Substitutions in a nanobody designed against PTS cellobiose transporter subunit IIA

The starting design is a 116-residue nanobody (VHH) that lies across a largely helical face of a bacterial protein, PTS cellobiose transporter subunit IIA. Both chains are numbered sequentially, with no antibody numbering scheme.

Target sequence: MDIEQVCFELICHVGEARSSFIDAIQQAKKGDFEQAATLMNSGLESFNLGHQVHAKLIQAEMEGMRDHLSLILIHAEDQMMSAENFKLLSGEFIDLYQRLAVMTDSR

Starting nanobody: QVQLQESGGGLVQAGGSLRLSCVASGRTVRIADDVWFRQAPGKERKFVAAIILDKTHYAESVKGRFTISRDNAKNTVHLQMNSLKPEDTAVYYCHSLNFEDARNYWGKGTQVTVSS

Co-folded model of the target and the binder:
């Protein structure tokens, strides 16, 4: 197993997810909630691909194929955590913008 | 609001060389992860070379033949590809993580074709 290859794939998948979640927030801010939902779904697909890749890192650790921490491994894990946080927070921001749009529309 | 554009692809004979460039426009990209990927027809995207936290990394299939470098003044990442083989034929994509906005960006890709 090429651990560096797995780390790069993880970084890219979760980075794509995070970008989609951020874009979803921006579309909700503009009132385009259909596009926000589309972007959330795309982000979730990329996030799930990241989890599949992360399972390879877990398997390598269980088999003792890694001897020490590396900067690229730490970076891959911190990007996964960052993407997970945006997944959760984007849902909250979209809900907030939906509520705001209803209040403005009822005026 | 960063856009990436690859250039430098084309047709080359086996044993030849190409130099790919990926230019970032928009905001300054001073601290970013830069990764080159390639995707051959009908195959999954594969890592080629990267600069992550100022350290270079290479896929085993390209070590000693490819060199990645960054010119921060021009917001450009280069991939020097030497001793090209038909197996290197693919669309090459650059990917960049912009630290300041926490976003990743992809270029549209540039075709590299290595003939026998």

In CDR1, binder D33 hydrogen-bonds to target H75. In CDR2, A50, I52, L53 and H57 cover a patch formed by target E4, F8, L71, I72 and H75. CDR3 runs along target C12, G15, R18, S19 and I22, with its R103 forming a salt bridge to target D23. Framework residues F37, R45, F47 and W106 meet the stretch from target Q5 to E16.

Nothing here is measured in a lab: structures and outcomes alike are computed. Each mutant is compared with the parent, the best design up to that point, and all substitutions are in the binder.

The first mutant, D33L/H95S/R103K/N104D, is a large predicted loss for binding. It cannot be placed reliably on the target, so its contacts are unknown. The original residues meet target H75, C12, D23 and S19, respectively, and the damage cannot be traced to any one substitution.

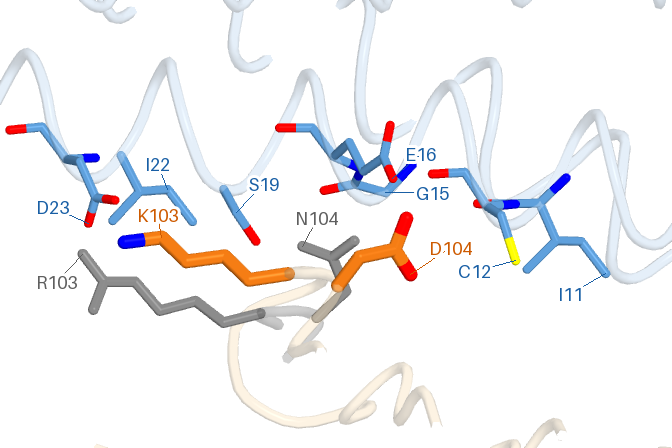
N104D and R103K laid onto the earlier design's pose near target G15, S19, I22 and D23, with old side chains gray, new ones orange and target residues blue. The close-ups each come from a single predicted structure, whose polar contacts are dashed; the text counts only contacts that most of the models share.

With Y58N/L97Y, predicted binding goes down. Position 58 in CDR2 only grazes target E4, before and after. In CDR3, the leucine lightly brushes target R18, H75 and Q79, whereas the tyrosine rests against R18, and binder K55 now reaches target L71. These added contacts do not explain the decline.

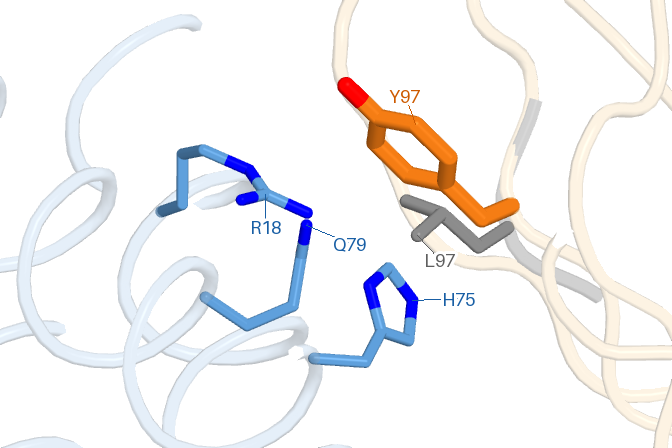
L97Y beside target R18, H75 and Q79.

H95F is binding-neutral in the prediction. The phenylalanine keeps the histidine's contact with target C12 and extends to I11, while binder L97 settles against target Q79. This nonpolar spot seems to accept either ring, and the parent is kept.

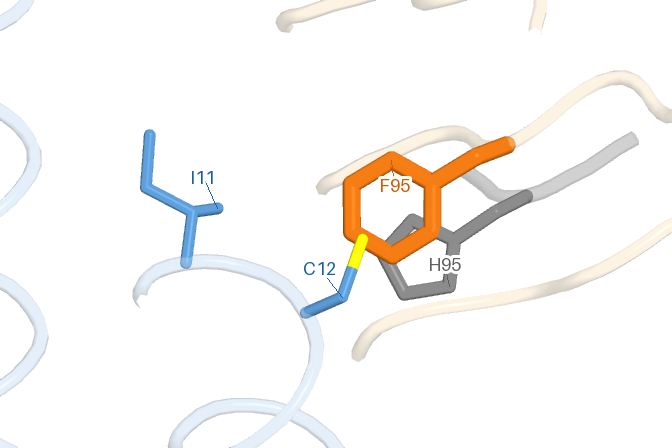
H95F beside target I11 and C12.

Introduced into this binder, I52L/R103Y is a neutral change for modelled binding. L52 retains target I72 and H75 but lets go of F8. Y103 stays against target I22 and trades the salt bridge with D23 for a hydrogen bond. Binder F99 and A102 gain contact with target H75 and R18, respectively, so gains and losses may cancel.

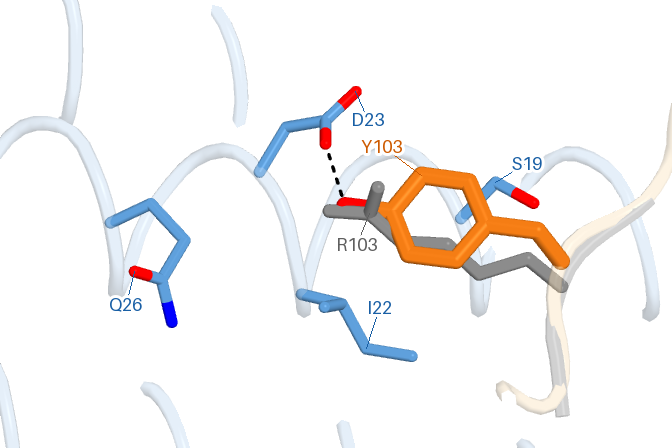
R103Y beside target S19, I22 and D23.

Carrying L53N, the binder is expected to attach about as firmly as the parent. The leucine lies against target L71 and H75, while the polar asparagine finds no lasting partner. That hydrophobic contact appears to be dispensable here.

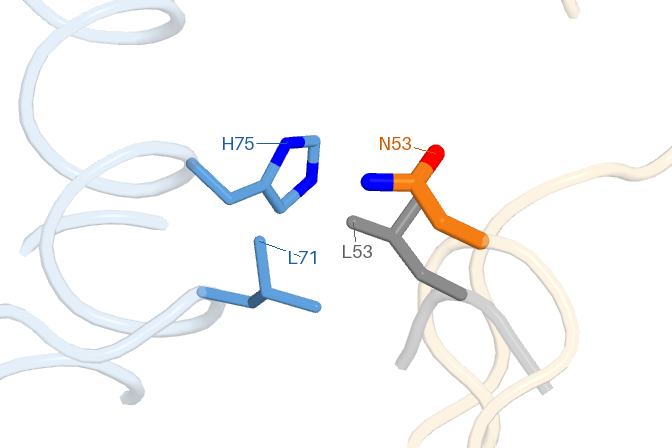
L53N beside target L71 and H75.

The D33N/Y58F mutant is predicted to bind less tightly than the parent. Its position on the target is too uncertain to read contacts from. Y58 is peripheral, whereas D33 bonds to target H75, so the loss of the carboxylate is the likelier cause, though this pair cannot establish it.

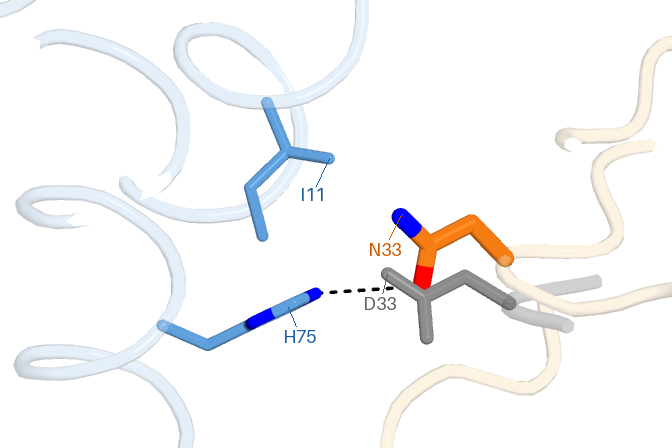
D33N beside target I11 and H75.

A50F comes out as a computed loss for binding. Both residues touch target F8, but with the larger one, binder H57 leaves F8 and binder F37 and H95 leave target C12. New contacts with target D2, H75 and R18 do not compensate. The ring probably crowds a space that suits a methyl group.

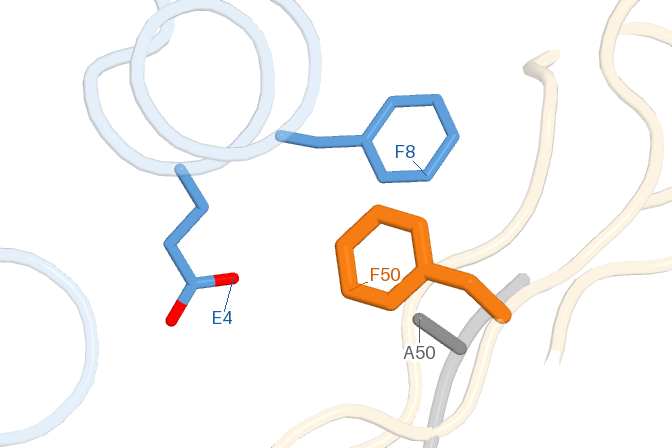
A50F beside target E4 and F8.

With I52F/Y58R, modelled binding goes up. F52 keeps the isoleucine's contacts with target F8, I72 and H75 and adds L71, and binder L97 comes up against target Q79. Position 58 stays marginal, brushing target D2 instead of E4. A broad aromatic face plausibly covers this hydrophobic patch better, although the arginine may also help near the acidic N-terminus. This mutant becomes the parent.

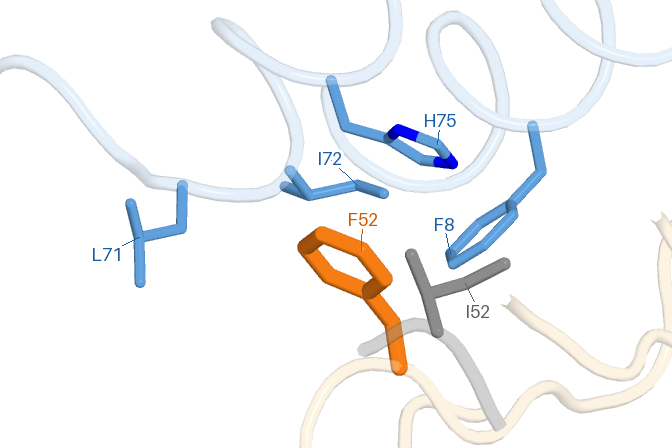
I52F beside target F8, L71, I72 and H75.

A102L is predicted to be binding-neutral. The backbone hydrogen bond to target R18 survives, and the longer side chain leans on target R18 and F86. Binder R103 gains contact with target S19, but binder N104 loses a hydrogen bond to it, which may offset the benefit. The parent is unchanged.

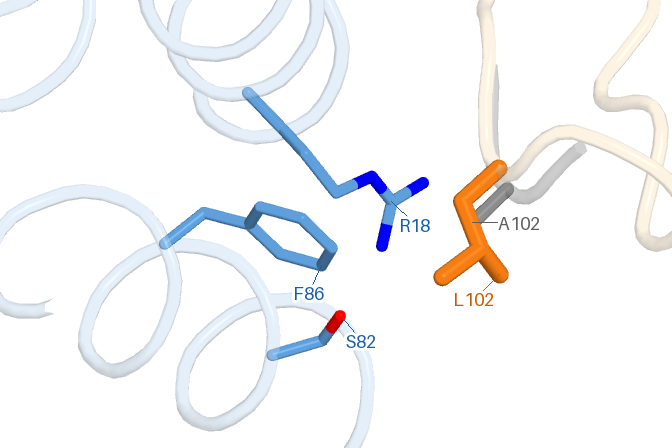
A102L beside target R18, S82 and F86.

Introduced alone, H57N is a major setback for predicted binding. The histidine hydrogen-bonds to target E4 and lies against E4 and F8, while the asparagine bonds only to target D2. Binder W106 also loses its close fit against target E16. In this setting, the smaller side chain apparently fails to take over the ring's hold on E4 and F8.

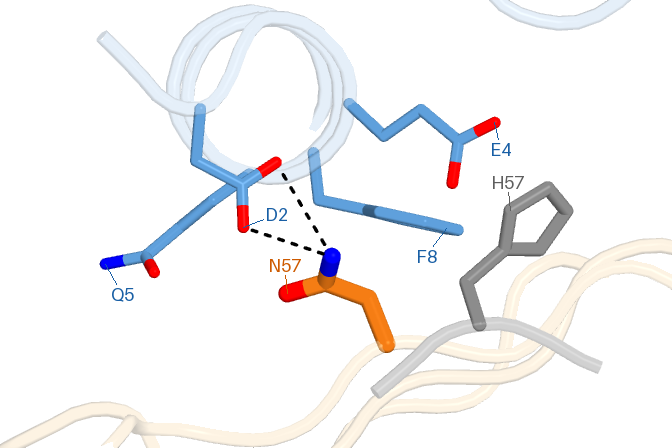
H57N beside target D2, E4, Q5 and F8.

Carrying A32E/H57N/A102L/N104S, the binder is expected to attach more firmly. This time N57 bonds to both target D2 and E4 and keeps contact with F8. L102 again meets target R18 and F86, and S104 sits against target G15 and E16, giving up the asparagine's hydrogen bonding to S19. Position 32 has no stable partner in either form. Binder V35, F99 and R103 gain contacts, while L53, L97 and W106 lose some. Since H57N hurts alone and A102L is neutral, the gain seems to depend on the other substitutions or on the combination. All four pass into the new parent.

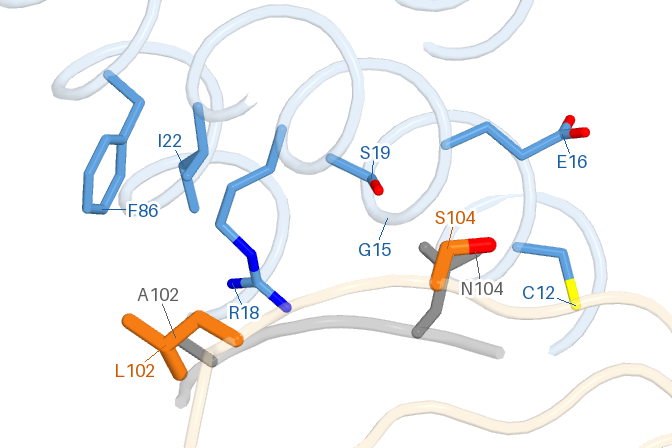
N104S and A102L beside target G15, E16, R18, S19 and F86.

The R103Y mutant is predicted to bind less tightly than this parent. Tyrosine keeps the contacts with target S19 and I22, but a neutral hydrogen bond replaces the salt bridge to D23. This suggests that the charge pair is useful. In the earlier, neutral I52L/R103Y mutant, the second substitution or the different parent may have masked the cost.

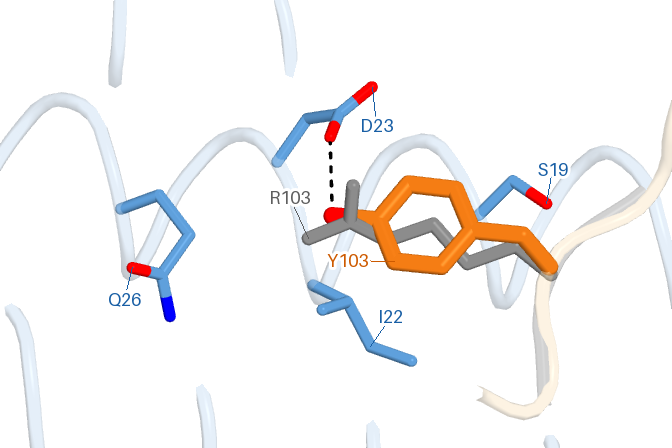
R103Y beside target S19, I22, D23 and Q26.

D33H/I51Q/D101N/R103L amounts to a large computed loss for binding. H33 still bonds to target H75 and also touches I11, while positions 51 and 101 stay at the fringe. L103 covers target S19 and I22 but cannot pair with D23, and binder S104 slips off target G15. The lost charges at 33 and 103 are plausible causes, though neither is isolated.

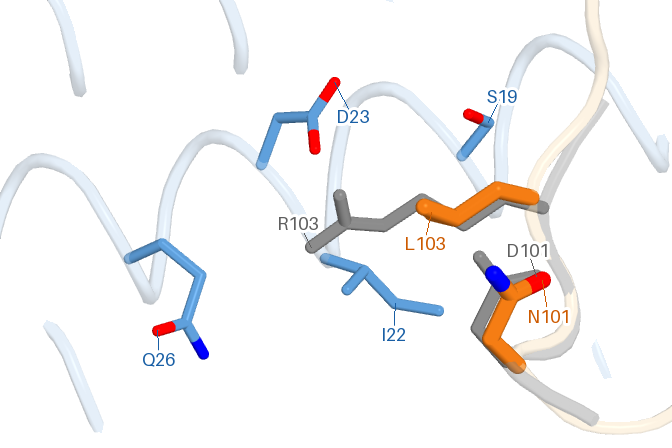
R103L and D101N beside target S19, I22 and D23.

With D33R, predicted binding drops sharply. The arginine abandons target H75 to lie against target I11 and bond to its backbone, and binder H95 gains a hydrogen bond to target E16. Evidently these do not replace what a short acidic side chain offers beside H75.

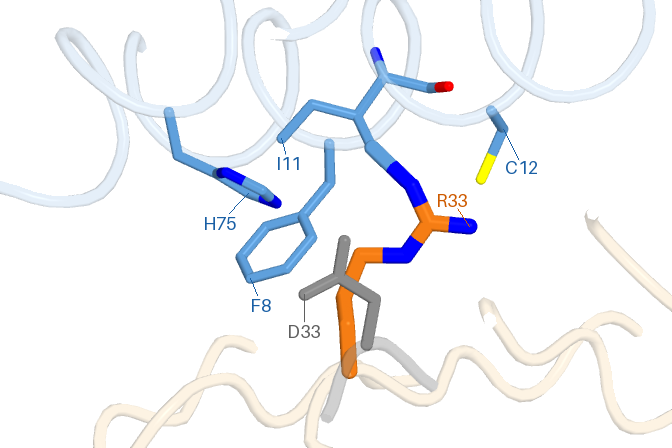
D33R beside target F8, I11, C12 and H75.

K55I is a predicted gain for binding. The lysine only skims target F8, whereas the isoleucine nestles against target L71 and I72. Binder N57 adds contact with target Q5, and binder S104 loses target G15. Replacing a flexible, charged side chain with a branched nonpolar one likely extends the hydrophobic cover provided by F52. K55I is carried into the parent.

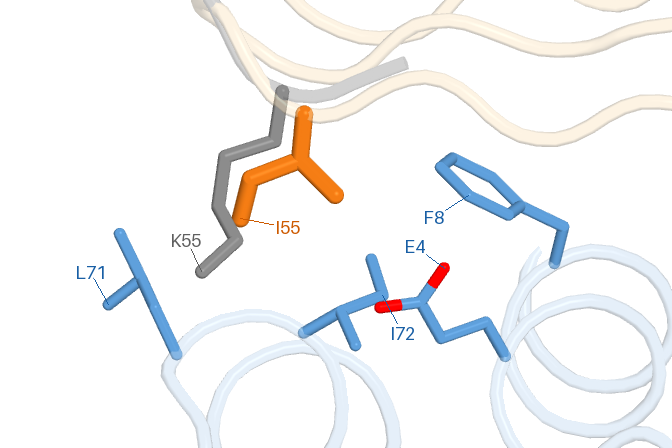
K55I beside target F8, L71 and I72.

Introduced into this parent, T56L/N98M is a severe setback for modelled binding. T56 only brushes target E4, and L56, N98 and M98 have no consistent target contact. Elsewhere, binder N57 loses its bond to target D2 and its contact with Q5, and binder L97 leaves target G15, though other contacts form at F8 and G15. The effect is probably indirect, perhaps through loop shape.

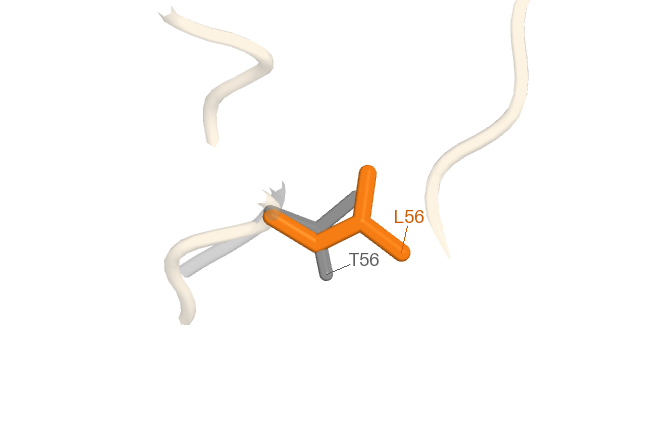
T56L, with the old binder laid onto the new pose and no target residue close enough to be drawn.

Carrying L102P, the binder is expected to attach far less firmly. Proline keeps the backbone bond to target R18 and the contacts with R18 and F86, so local contacts do not explain the drop. Binder I55 loses target L71, and binder L97 loses target G15. Since alanine and leucine are both tolerated here, proline's rigid backbone may be straining CDR3.

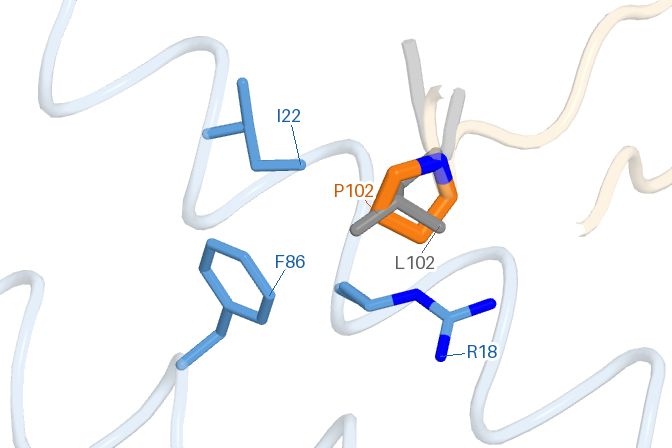
L102P beside target R18, I22 and F86.

The A50F/L97Y/F99E/L102Q mutant is predicted to bind much less tightly than the parent, and it sits differently on the target. F50 still meets target F8, Y97 moves from target G15 to R18 and Q79, and Q102 retains target F86 and the backbone bond to R18. E99 loses the phenylalanine's hold on target H75 and Q79. Binder F52 also comes away from target F8 and I72. The crowding inferred for A50F may recur, but the causes cannot be separated.

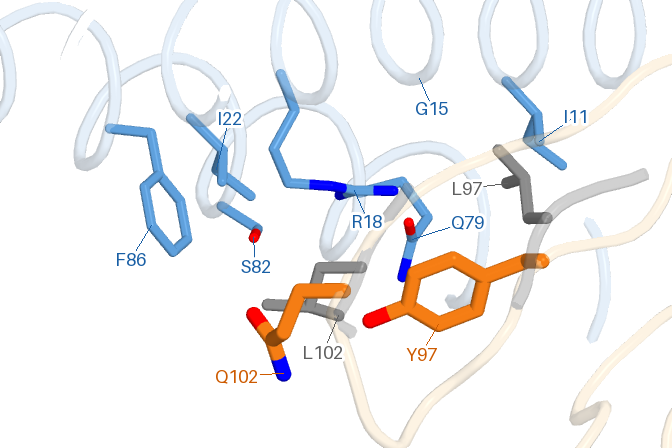
L102Q and L97Y beside target G15, R18, Q79 and F86.

D33V/F99V/L102P/R103Y is a heavy predicted loss for binding. V33 touches target F8 and I11 instead of bonding to H75, and V99 hardly reaches H75. P102 keeps the backbone bond to target R18 and lies against I22 and F86, while Y103 retains only target I22. Binder N57 also loses its bond to target E4. L102P and R103Y each hurt alone, and the weakened hold on H75 probably adds to the cost.

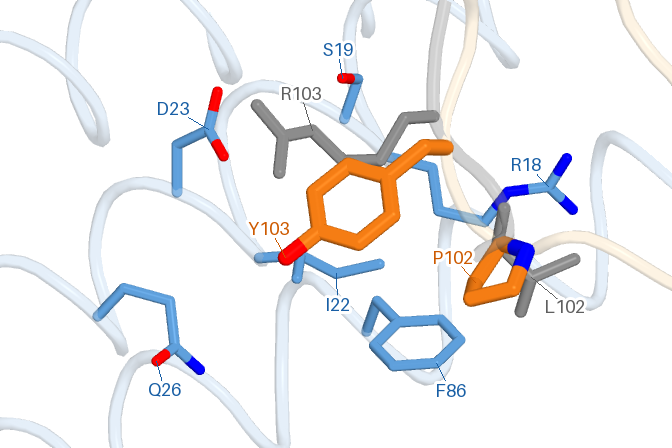
L102P and R103Y beside target R18, I22, D23 and F86.

The best design overall is the K55I mutant, which carries A32E/I52F/K55I/H57N/Y58R/A102L/N104S relative to the start. It is predicted to bind far better than the starting nanobody, and its interface is modelled with confidence.

Final nanobody: QVQLQESGGGLVQAGGSLRLSCVASGRTVRIEDDVWFRQAPGKERKFVAAIFLDITNRAESVKGRFTISRDNAKNTVHLQMNSLKPEDTAVYYCHSLNFEDLRSYWGKGTQVTVSS

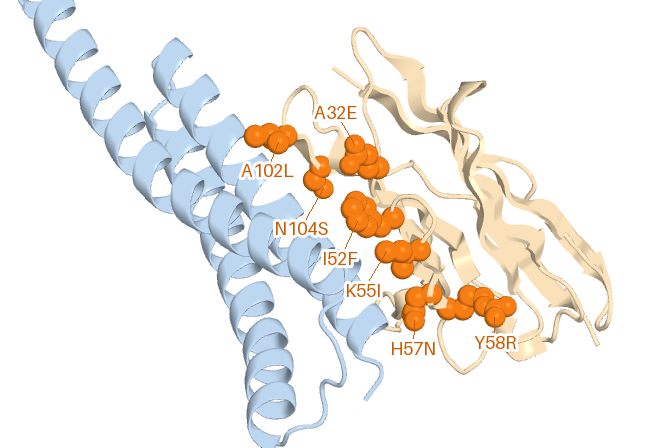
The whole final complex, with the target pale blue, the binder pale orange and the side chains that differ from the start shown as orange spheres.

On this target, the predictions favor hydrophobic cover over F8, L71 and I72. Binder I55 has the most direct support, with aromatic F52 beside it and a small alanine at 50. They also favor keeping binder D33 against target H75 and R103 paired with target D23. Every mutant that replaces D33 fares worse, although only D33R tests that position alone.

Around these anchors, the favored design has binder F99 against target H75 and Q79, L102 against R18 and F86, and V35, F37 and H95 around C12, with W106 bonded to E16. Position 57 appears to need a polar side chain that reaches target E4 while touching F8, which asparagine achieves only in company with other substitutions. Binder positions 53 and 95 show some tolerance.

The predictions argue against a bulky ring at binder position 50, proline at 102, a positive charge at 33 and losing the charge at 103. They also call for caution at loop positions such as 56 and 98, where substitutions that make no target contact can still weaken the modelled interface.